# Side-chain chemistry at an antibody interface with a Streptomyces DUF2087 protein

A surface rich in arginine poses a problem of balance: a binder must accommodate strongly hydrated charges while also covering the nonpolar groups between them. The site considered here, on a DUF2087 domain-containing protein from Streptomyces, is such a surface. Its helices present arginines beside alanine, threonine and histidine, and its loops add amides and acids.

The target has the sequence: MSARGQEARLQRLLDEMRSHGGRWNTARVHALYRGPGWGAPQTGTARRDLAELHRRGHLTQHGPEDGRYYHLRKEGRR

The starting antibody Fv has the sequences: VH: QVQLVQSGAEVKKPGASVKVSCKASGYTFADFYMHWVRQAPGQGLEWMGYIFALVDDIKYNEKFKGKATMTSDTSASTAYMELSSLRSDDTAVYYCARGSSDLGGILYWGQGTTVTVSS VL: DIVMTQSPSTLSASVGDRVTITCKASQSVDDDLAWYQQKPGKAPKLLISDATTLQSGVPSRFSGSGSGTEFTLTISSLQPDDFATYFCQQQDKDPLTFGQGTKLEIK

Backbone model:
């Protein structure tokens, strides 16, 4: 996947998280990516994209290693 | 402790149906894929499909569309699989199994439910 | 469907042997490959995820390697508890598919 293709996918994923909120784990992202317009990327893409968005500071990470999930980091007061 | 407990063995005649249950405990039921996998006597493993309750995502192996119906009751943390129009070649052990959180594999397995179809 | 082909179908070996089981995918599955162990009358047990990641509680004599279309499960020094059937499984594309299995028997 090219860096431009990855970047576009990450932005769309962030937009989905903003629209729907809630808990996002690899399974939820994978289910999203198999929907229309996502190109059905390989299974590992969901895990890597969540890790990348977290590394960029967009997400907060929660749960144990076997039950890891993310929330969209809220903009606002500290 | 994650645990998957399946309903007991079934003996059915051709043409009948059967509904296998899988009671989950030790985790948030809706947050993980629940797979169904079958194993015919002396044979390998076949993936039948999954249910992901958080977003109501259900996928079937095309081979089992029309044969299997997967449902769940999130409030009871229970997955179900119904097999219809049973034939002798539906004789198998049927497993429910929870996927890993990172989708790296199928991590927790039920004990299996033996379904025997004979005339 | 992605066909997963294991070799050999049956392997006879002795305690202490190094054994290697291979799994070939009909098209690339990246590293989305799992290995399972199954003993008679029991459910499969996940050993390796993502081609190389050893699951917690699995002895370190098990290792996985490969990516793309060819994968290997290695047991460095076979123990009595390791006589079982082993399956590979791709997680990359629906339908998820298993290899046909490799039965590891005592020689």
């Amino acid at each position: 996947m090219s860096a431009r293709g990855q970047e576009a996918r990450l932005q769309r994923l962030l937009d989905e998280m903003r629209s729907h909120g809630g808990r996002w784990n690899t399974a939820r992202v994978h289910a999203l990516y198999r929907g229309p317009g996502w190109g059905a990327p390989q299974t590992g893409t969901a895990r890597r994209d969540l890790a990348e968005l977290h590394r960029r500071g967009h997400l907060t990470q929660h749960g144990p290693e076997d039950g890891r999930y993310y929330h969209l980091r809220k903009e606002g007061r500290r | 402790q994650v645990q998957l407990v399946q309903s007991g063995a079934e003996v059915k005649k051709p043409g009948a149906s059967v509904k296998v249950s899988c009671k989950a405990s030790g985790y948030t039921f809706a947050d993980f894929y629940m797979h169904w996998v079958r194993q015919a006597p002396g044979q390998g493993l076949e993936w039948m499909g999954y249910i992901f309750a958080l977003v109501d995502d259900i996928k079937y192996n095309e081979k089992f569309k029309g044969k299997a119906t997967m449902t769940s009751d999130t409030s009871a943390s229970t997955a179900y699989m119904e097999l219809s129009s049973l034939r002798s070649d539906d004789t198998a052990v049927y497993y429910c199994a929870r996927g890993s959180s990172d989708l790296g594999g199928i991590l927790y397995w039920g004990q299996g439910t033996t379904v025997t179809v004979s005339s | 469907d992605i066909v997963m082909t294991q070799s050999p179908s049956t392997l006879s070996a002795s305690v202490g042997d190094r054994v290697t089981i291979t799994c070939k995918a009909s098209q690339s599955v990246d590293d989305d490959l799992a290995w399972y162990q199954q003993k008679p009358g029991k459910a499969p047990k996940l050993l390796i995820s993502d081609a190389t990641t050893l699951q917690s509680g699995v002895p370190s004599r098990f290792s996985g390697s490969g990516s793309g279309t060819e994968f290997t499960l290695t047991i460095s020094s076979l123990q009595p508890d390791d006589f079982a059937t082993y399956f590979c499984q791709q997680q990359d594309k629906d339908p998820l598919t298993f290899g046909q299995g490799t039965k590891l028997e005592i020689k």

All structures and binding outcomes described here are computed predictions, with no measurement behind them. Heavy- and light-chain residues carry the prefixes H: and L:, and target residues carry none. Numbering runs sequentially along each chain, without an antibody numbering scheme.

In the starting model, H:Tyr33, H:Phe52 and H:Leu103 gather around Ala27. Salt bridges join H:Asp31 to Arg23, H:Arg98 to Asp66, L:Asp50 to Arg47 and L:Asp94 to Arg34. Each step mutates the current lead, the best design so far, and is compared with it.

## 1. L:D30G

The L:D30G variant is predicted to bind better than the start and becomes the current lead. In CDR-L1, L:Asp30 rests against Gln42, which the glycine only grazes. Nearby, L:Asp32 now packs against Thr43 and hydrogen-bonds to its backbone, while the backbone of L:Asp92 loses its bond to that threonine. The benefit may be indirect, with a flexible glycine letting the loop settle differently.

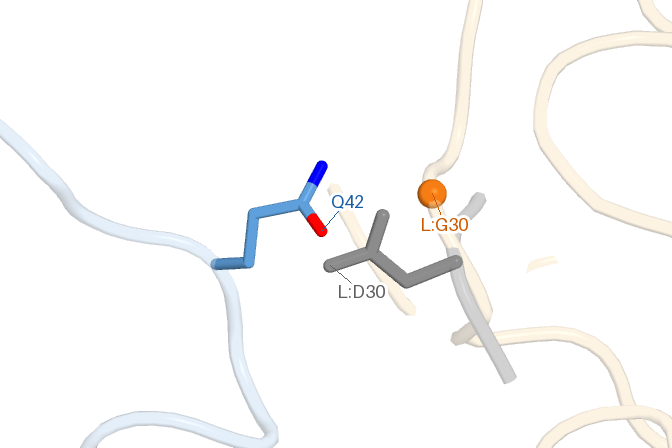
L:D30G beside Gln42, with the old side chain in gray, the new residue in orange and the target in blue. Here and below, any dashes link polar atoms that lie close in one sampled model; only those that persist from model to model count as bonds in the text.

## 2. H:L103R

Predicted affinity falls with H:L103R, and the mutation is dropped. The CDR-H3 leucine lies against Thr26, Ala27, His30 and Thr43, whereas arginine makes only glancing contact with Arg47 and Glu65. H:Arg98 gains a bond to the Asp66 backbone, but L:Asp32 loses its hold on Thr43, and H:Lys59 approaches the like charge of Arg34. The patch probably suits a compact hydrophobic group, which is less costly to bury than a charge.

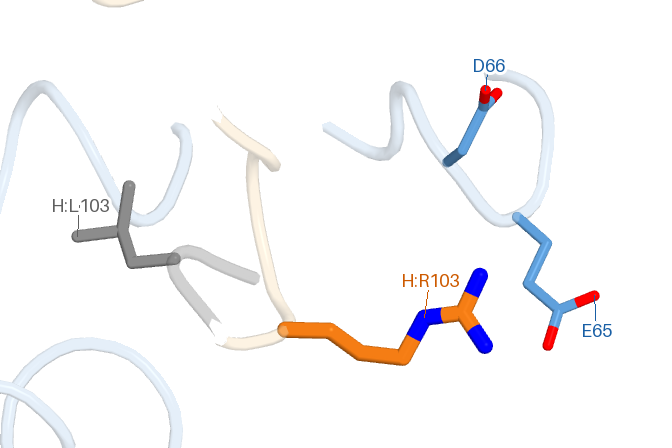
H:L103R near Glu65 and Asp66, with the earlier binder superimposed on the new pose.

## 3. H:F32K + H:Y33I + H:Y108N + L:D94E

Together, H:F32K + H:Y33I + H:Y108N + L:D94E bring a large predicted loss, so the lead stands. In the lead, H:Phe32 covers Gly67, H:Tyr33 contacts Ala27 and hydrogen-bonds to His30, H:Tyr108 skims Asp66, and L:Asp94 pairs with Arg34. The variant cannot be placed reliably on the target. Isoleucine lacks the tyrosine hydroxyl, which may matter, but no single mutation can be blamed.

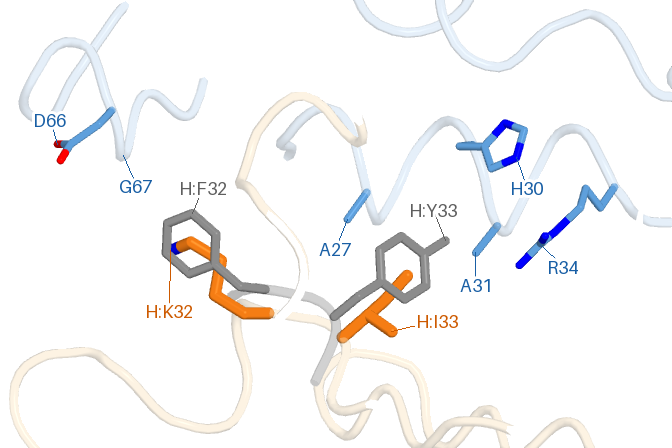
H:Y33I and H:F32K with Ala27, His30, Ala31, Arg34, Asp66 and Gly67.

## 4. H:F52Y + H:L54H + H:D102T + L:D92K

The combination H:F52Y + H:L54H + H:D102T + L:D92K is far inferior by the score and is set aside. Before mutation, H:Phe52 in CDR-H2 spans Ala27, Arg28 and Ala31, and H:Leu54 leans on Arg28. The H:Asp102 backbone bonds to Arg47, and L:Asp92 lightly touches Gln42 and Thr43. No dependable model of the new complex emerges, so added polarity over the alanines and added positive charge near the arginines remain only possible causes.

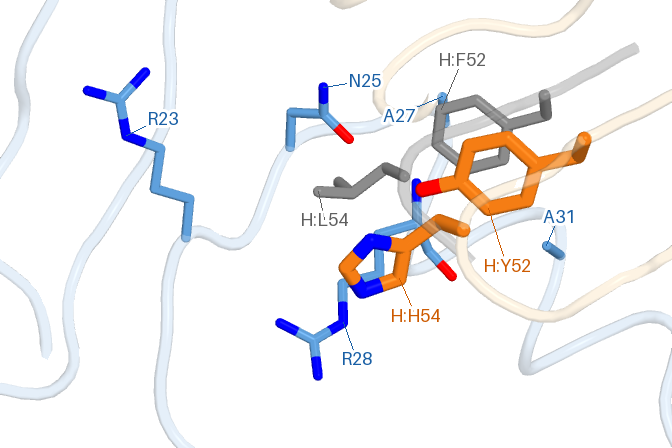
H:F52Y and H:L54H with Arg23, Asn25, Ala27, Arg28 and Ala31.

## 5. H:L54Y + H:G99S + H:I106L + L:D94Y

The modelled interaction gets stronger with H:L54Y + H:G99S + H:I106L + L:D94Y, and all four are carried forward. H:Tyr54 keeps the packing against Arg28 and adds a hydrogen bond to it. In CDR-L3, L:Tyr94 replaces the Arg34 salt bridge with packing and bonds to His30, while H:Asp57 takes over as the charged partner of Arg34. Neither CDR-H3 position contacts the target steadily, before or after.

Elsewhere, H:Tyr33 shifts from bonding with His30 to packing against it, H:Arg98 loses its Asp66 salt bridge, and H:Asp102 loses its bond to Arg47. Tyrosine plausibly suits arginine by offering both a flat ring and a polar tip, although the gain belongs to the whole set.

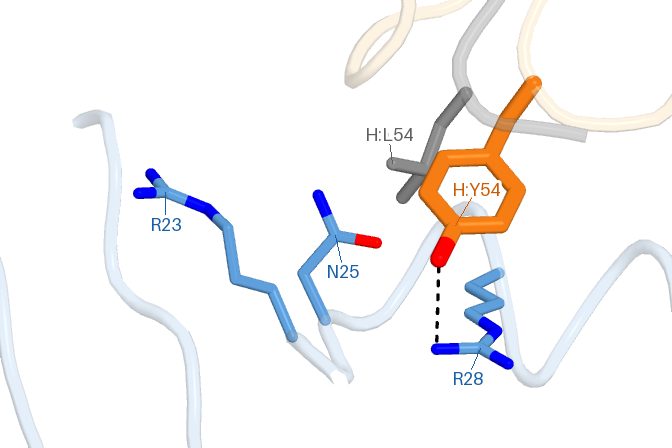
H:L54Y with Arg23, Asn25 and Arg28.

## 6. H:Y54Q

H:Y54Q leaves predicted affinity about level, and the lead keeps its tyrosine. Glutamine still lies against Arg28 but forms no hydrogen bond with it. H:Tyr33 gains a bond to the Ala31 backbone, while the salt bridge from H:Asp31 to Arg23 disappears. Neither the ring at this position nor its bond to Arg28 appears essential.

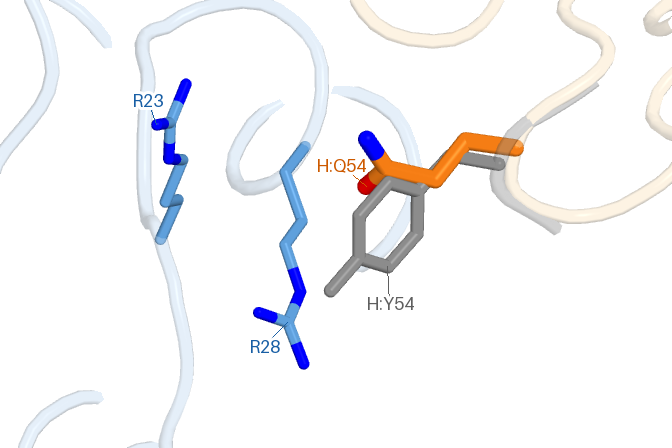
H:Y54Q beside Arg23 and Arg28.

## 7. H:R98Y

With H:R98Y, the design is predicted to bind far worse, and arginine is retained. In the lead, this residue at the base of CDR-H3 hydrogen-bonds to the Asp66 backbone, while the variant has no well-defined binding mode. Tyrosine probably cannot reproduce the flexible reach and positive charge that suit the acidic loop containing Glu65 and Asp66.

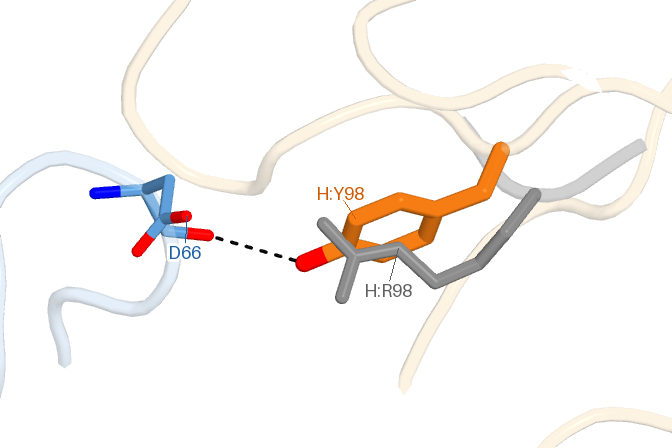
H:R98Y beside Asp66.

## 8. L:D32S

L:D32S makes no appreciable difference to predicted binding and is not adopted. In the current lead, this CDR-L1 aspartate only brushes Thr43 and Gly44, and serine keeps a faint contact with Thr43. Exchanging one small polar group for another evidently disturbs little, which suggests that the charge is dispensable in this setting.

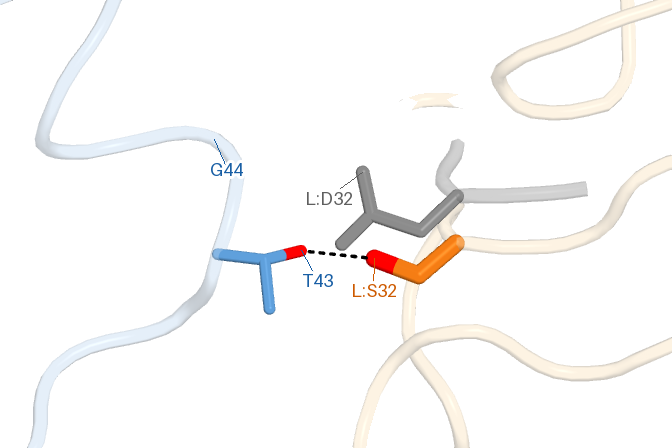
L:D32S with Thr43 and Gly44.

## 9. L:D92S

By the score, L:D92S is roughly equivalent to the lead, which stays unchanged. The CDR-L3 aspartate bonds to Thr43 through its backbone. Serine preserves that link and adds bonds to Gln42 and the Thr43 backbone, while H:Tyr33 bonds to the Ala31 backbone. The additions bring no clear benefit, perhaps because they merely replace hydrogen bonds to water.

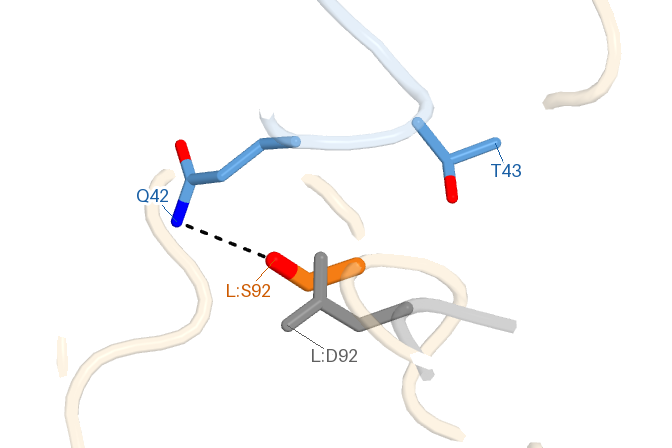
L:D92S with Gln42 and Thr43.

## 10. H:F32L + H:D102K + L:D50R + L:Y94F

Predicted affinity falls steeply with H:F32L + H:D102K + L:D50R + L:Y94F, and none is kept. In the lead, H:Phe32 meets Gly67, H:Asp102 grazes Thr26 and Arg47, L:Asp50 pairs with Arg47, and L:Tyr94 engages His30 and Arg34. Turning two acids near Arg47 into bases could cause repulsion, and phenylalanine lacks the hydroxyl for bonding to His30. Both explanations are tentative, since the variant's placement is uncertain.

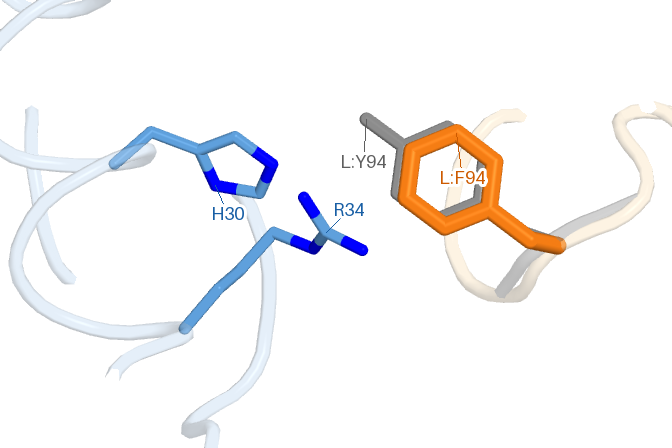
L:Y94F with His30 and Arg34, the variant overlaid on the earlier design's pose.

## 11. H:T28W + H:D31Q + H:F52R + H:Y54W

A large predicted loss follows H:T28W + H:D31Q + H:F52R + H:Y54W, leaving the lead in place. In CDR-H1, H:Thr28 originally skims Arg23, while H:Asp31 forms a salt bridge with it and a backbone bond to Asn25. H:Phe52 and H:Tyr54 both lie against Arg28. The mutations remove an acid, add two bulky rings and put a positive charge where a ring covers alanines. Any of these could contribute, and there is no trustworthy pose to distinguish them.

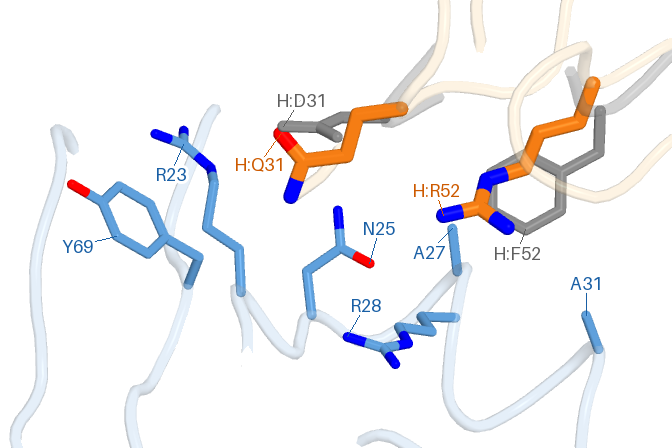
H:F52R and H:D31Q, overlaid on the earlier design's pose, with Arg23, Asn25, Ala27, Arg28, Ala31 and Tyr69.

## 12. H:F32N

The modelled interaction holds about steady with H:F32N, which is not carried forward. Phenylalanine rests on Gly67, whereas asparagine makes no lasting contact with the target. On the light chain, L:Asp32 gains a bond to the Thr43 backbone. Either the ring contributes little or the new bond offsets its loss.

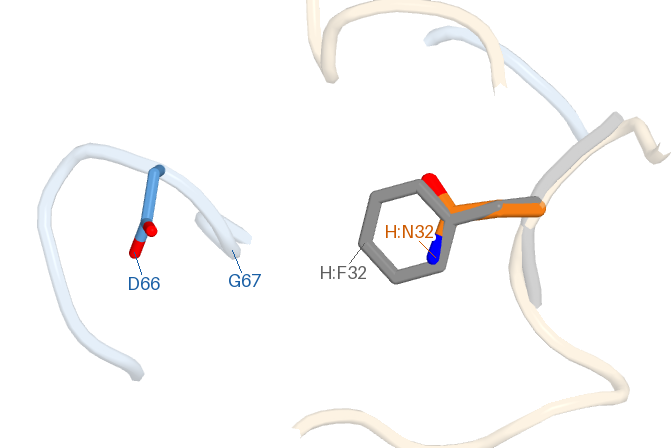
H:F32N with Asp66 and Gly67.

## 13. L:Y94L

The L:Y94L variant is predicted to bind about as well as the lead, so tyrosine stays. Leucine keeps the packing against Arg34 but gives up the bond to His30. H:Tyr33 switches from packing against His30 to bonding with it and with the Ala27 and Ala31 backbones, which may compensate. H:Asp57 also loses its salt bridge to Arg34, with no evident net cost.

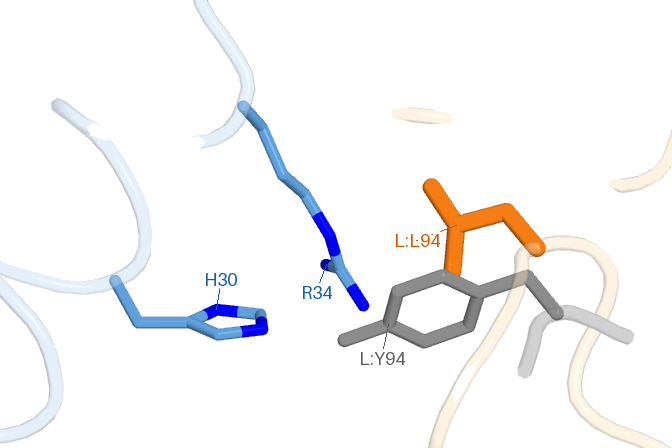
L:Y94L with His30 and Arg34.

## 14. H:R98N

H:R98N makes the modelled interaction much weaker and is rejected. The arginine bonds to the Asp66 backbone, but the asparagine variant yields no credible arrangement of the complex. Asparagine can donate hydrogen bonds, yet it is short and neutral. Taken with the tyrosine result, this suggests a need for arginine's charge and reach, although a role in shaping CDR-H3 is also possible.

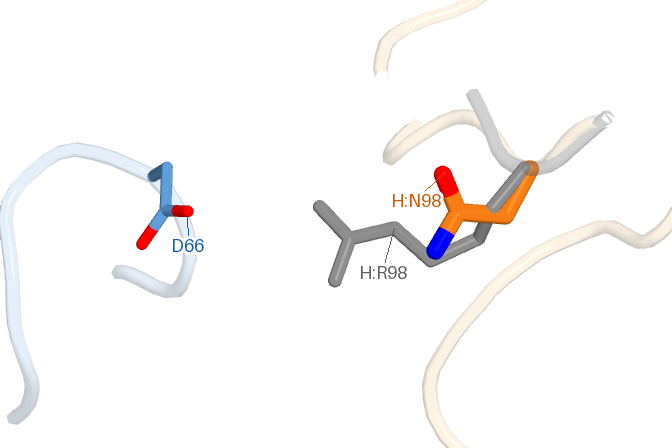
H:R98N beside Asp66, the variant superimposed on the earlier design's pose.

## 15. H:T28V + H:Y33K + H:S101G + L:Q91Y

The set H:T28V + H:Y33K + H:S101G + L:Q91Y is predicted to bind much worse and is discarded. In the lead, H:Thr28 just reaches Arg23, H:Tyr33 covers Ala27 and His30, H:Ser101 bonds to the Glu65 backbone and touches Asp66, and the L:Gln91 backbone bonds to Thr43. The new contacts cannot be assigned. As in step 3, replacing H:Tyr33 accompanies a large loss, but neither step isolates it.

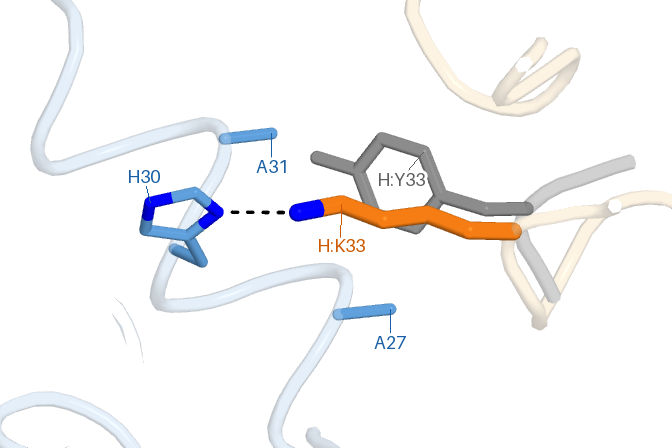
H:Y33K with Ala27, His30 and Ala31.

## 16. H:F52D + H:Y54R + L:D92Y + L:Y94S

H:F52D + H:Y54R + L:D92Y + L:Y94S is markedly inferior by the score, and the lead is unchanged. The mutations remove the rings that cover Ala27, Arg28, Ala31 and Arg34, and enlarge a residue whose backbone bonds to Thr43. An acid over the alanines and an arginine beside Arg28 are plausible liabilities, though the variant's geometry is too uncertain to confirm either.

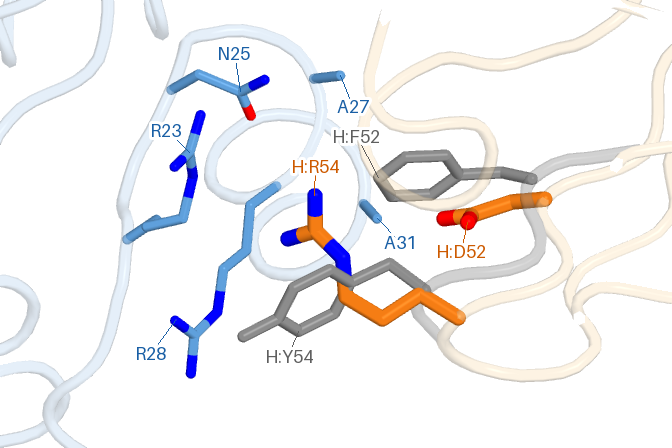
H:Y54R and H:F52D, overlaid on the earlier design's pose, with Arg23, Asn25, Ala27, Arg28 and Ala31.

## 17. H:D57L

Predicted affinity rises sharply with H:D57L, which becomes the current lead. The CDR-H2 aspartate forms a salt bridge with Arg34, while leucine only lightly touches Ala31. H:Tyr33 gains bonds to His30 and the Ala31 backbone, and H:Arg98 regains its Asp66 salt bridge. Hydrogen bonds are lost from H:Tyr50 to Arg34, H:Tyr54 to Arg28 and L:Tyr94 to His30. These exchanges do not readily explain so large a gain. One possibility is that dehydrating the aspartate costs more than its salt bridge returns.

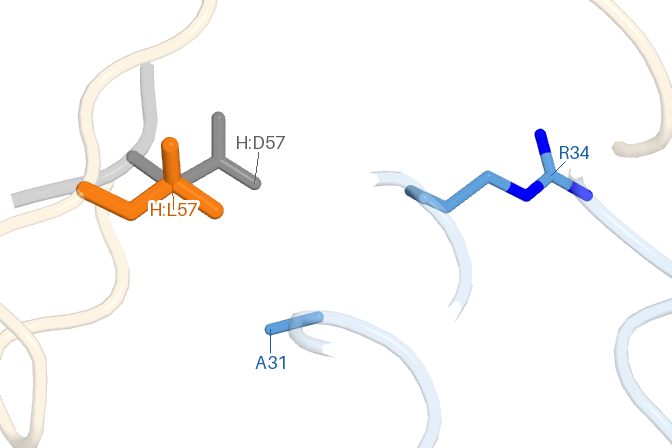
H:D57L with Ala31 and Arg34.

## What the predictions favor

The best design overall carries H:L54Y + H:D57L + H:G99S + H:I106L + L:D30G + L:D94Y. It is predicted to bind far better than the start, and its interface is modelled with confidence.

Its sequences are: VH: QVQLVQSGAEVKKPGASVKVSCKASGYTFADFYMHWVRQAPGQGLEWMGYIFAYVDLIKYNEKFKGKATMTSDTSASTAYMELSSLRSDDTAVYYCARSSSDLGGLLYWGQGTTVTVSS VL: DIVMTQSPSTLSASVGDRVTITCKASQSVGDDLAWYQQKPGKAPKLLISDATTLQSGVPSRFSGSGSGTEFTLTISSLQPDDFATYFCQQQDKYPLTFGQGTKLEIK

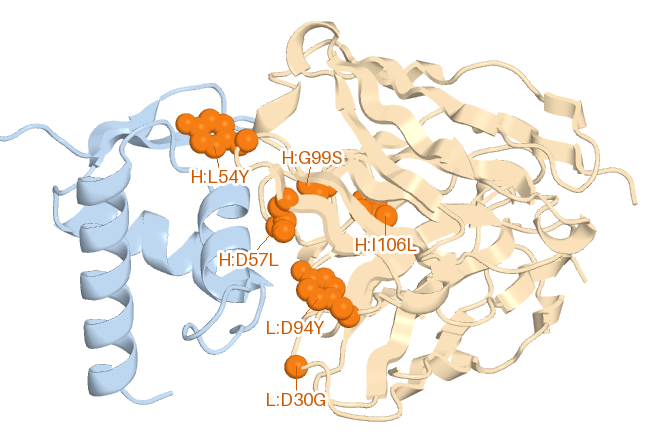
The whole final complex, with the target in pale blue, the binder in pale orange and side chains that differ from the start as orange spheres.

The predictions favor an aromatic and aliphatic center, with H:Tyr33, H:Phe52 and H:Leu103 covering the helix from Thr26 to Ala31. Only the leucine is tested alone, so the case for the rings rests on their contacts and on combined mutations. The clearest preferences are for arginine at H:98, facing Asp66, and for leucine over aspartate at H:57. Glycine is also preferred to aspartate at L:30.

Around this center, H:Asp31 pairs with Arg23, H:Tyr54 lies against Arg23 and Arg28, and CDR-L1 hydrogen-bonds to Gln42 and Thr43. Positions H:32, H:54, L:32, L:92 and L:94 each tolerate the single replacement tested, with packing against arginine preserved at H:54 and L:94.

The models argue against removing H:Arg98 or placing a charge in the nonpolar center and, less certainly, against adding bases near the target's arginines. They favor keeping the helix covered and the acidic loop paired with arginine over adding every possible hydrogen bond or salt bridge.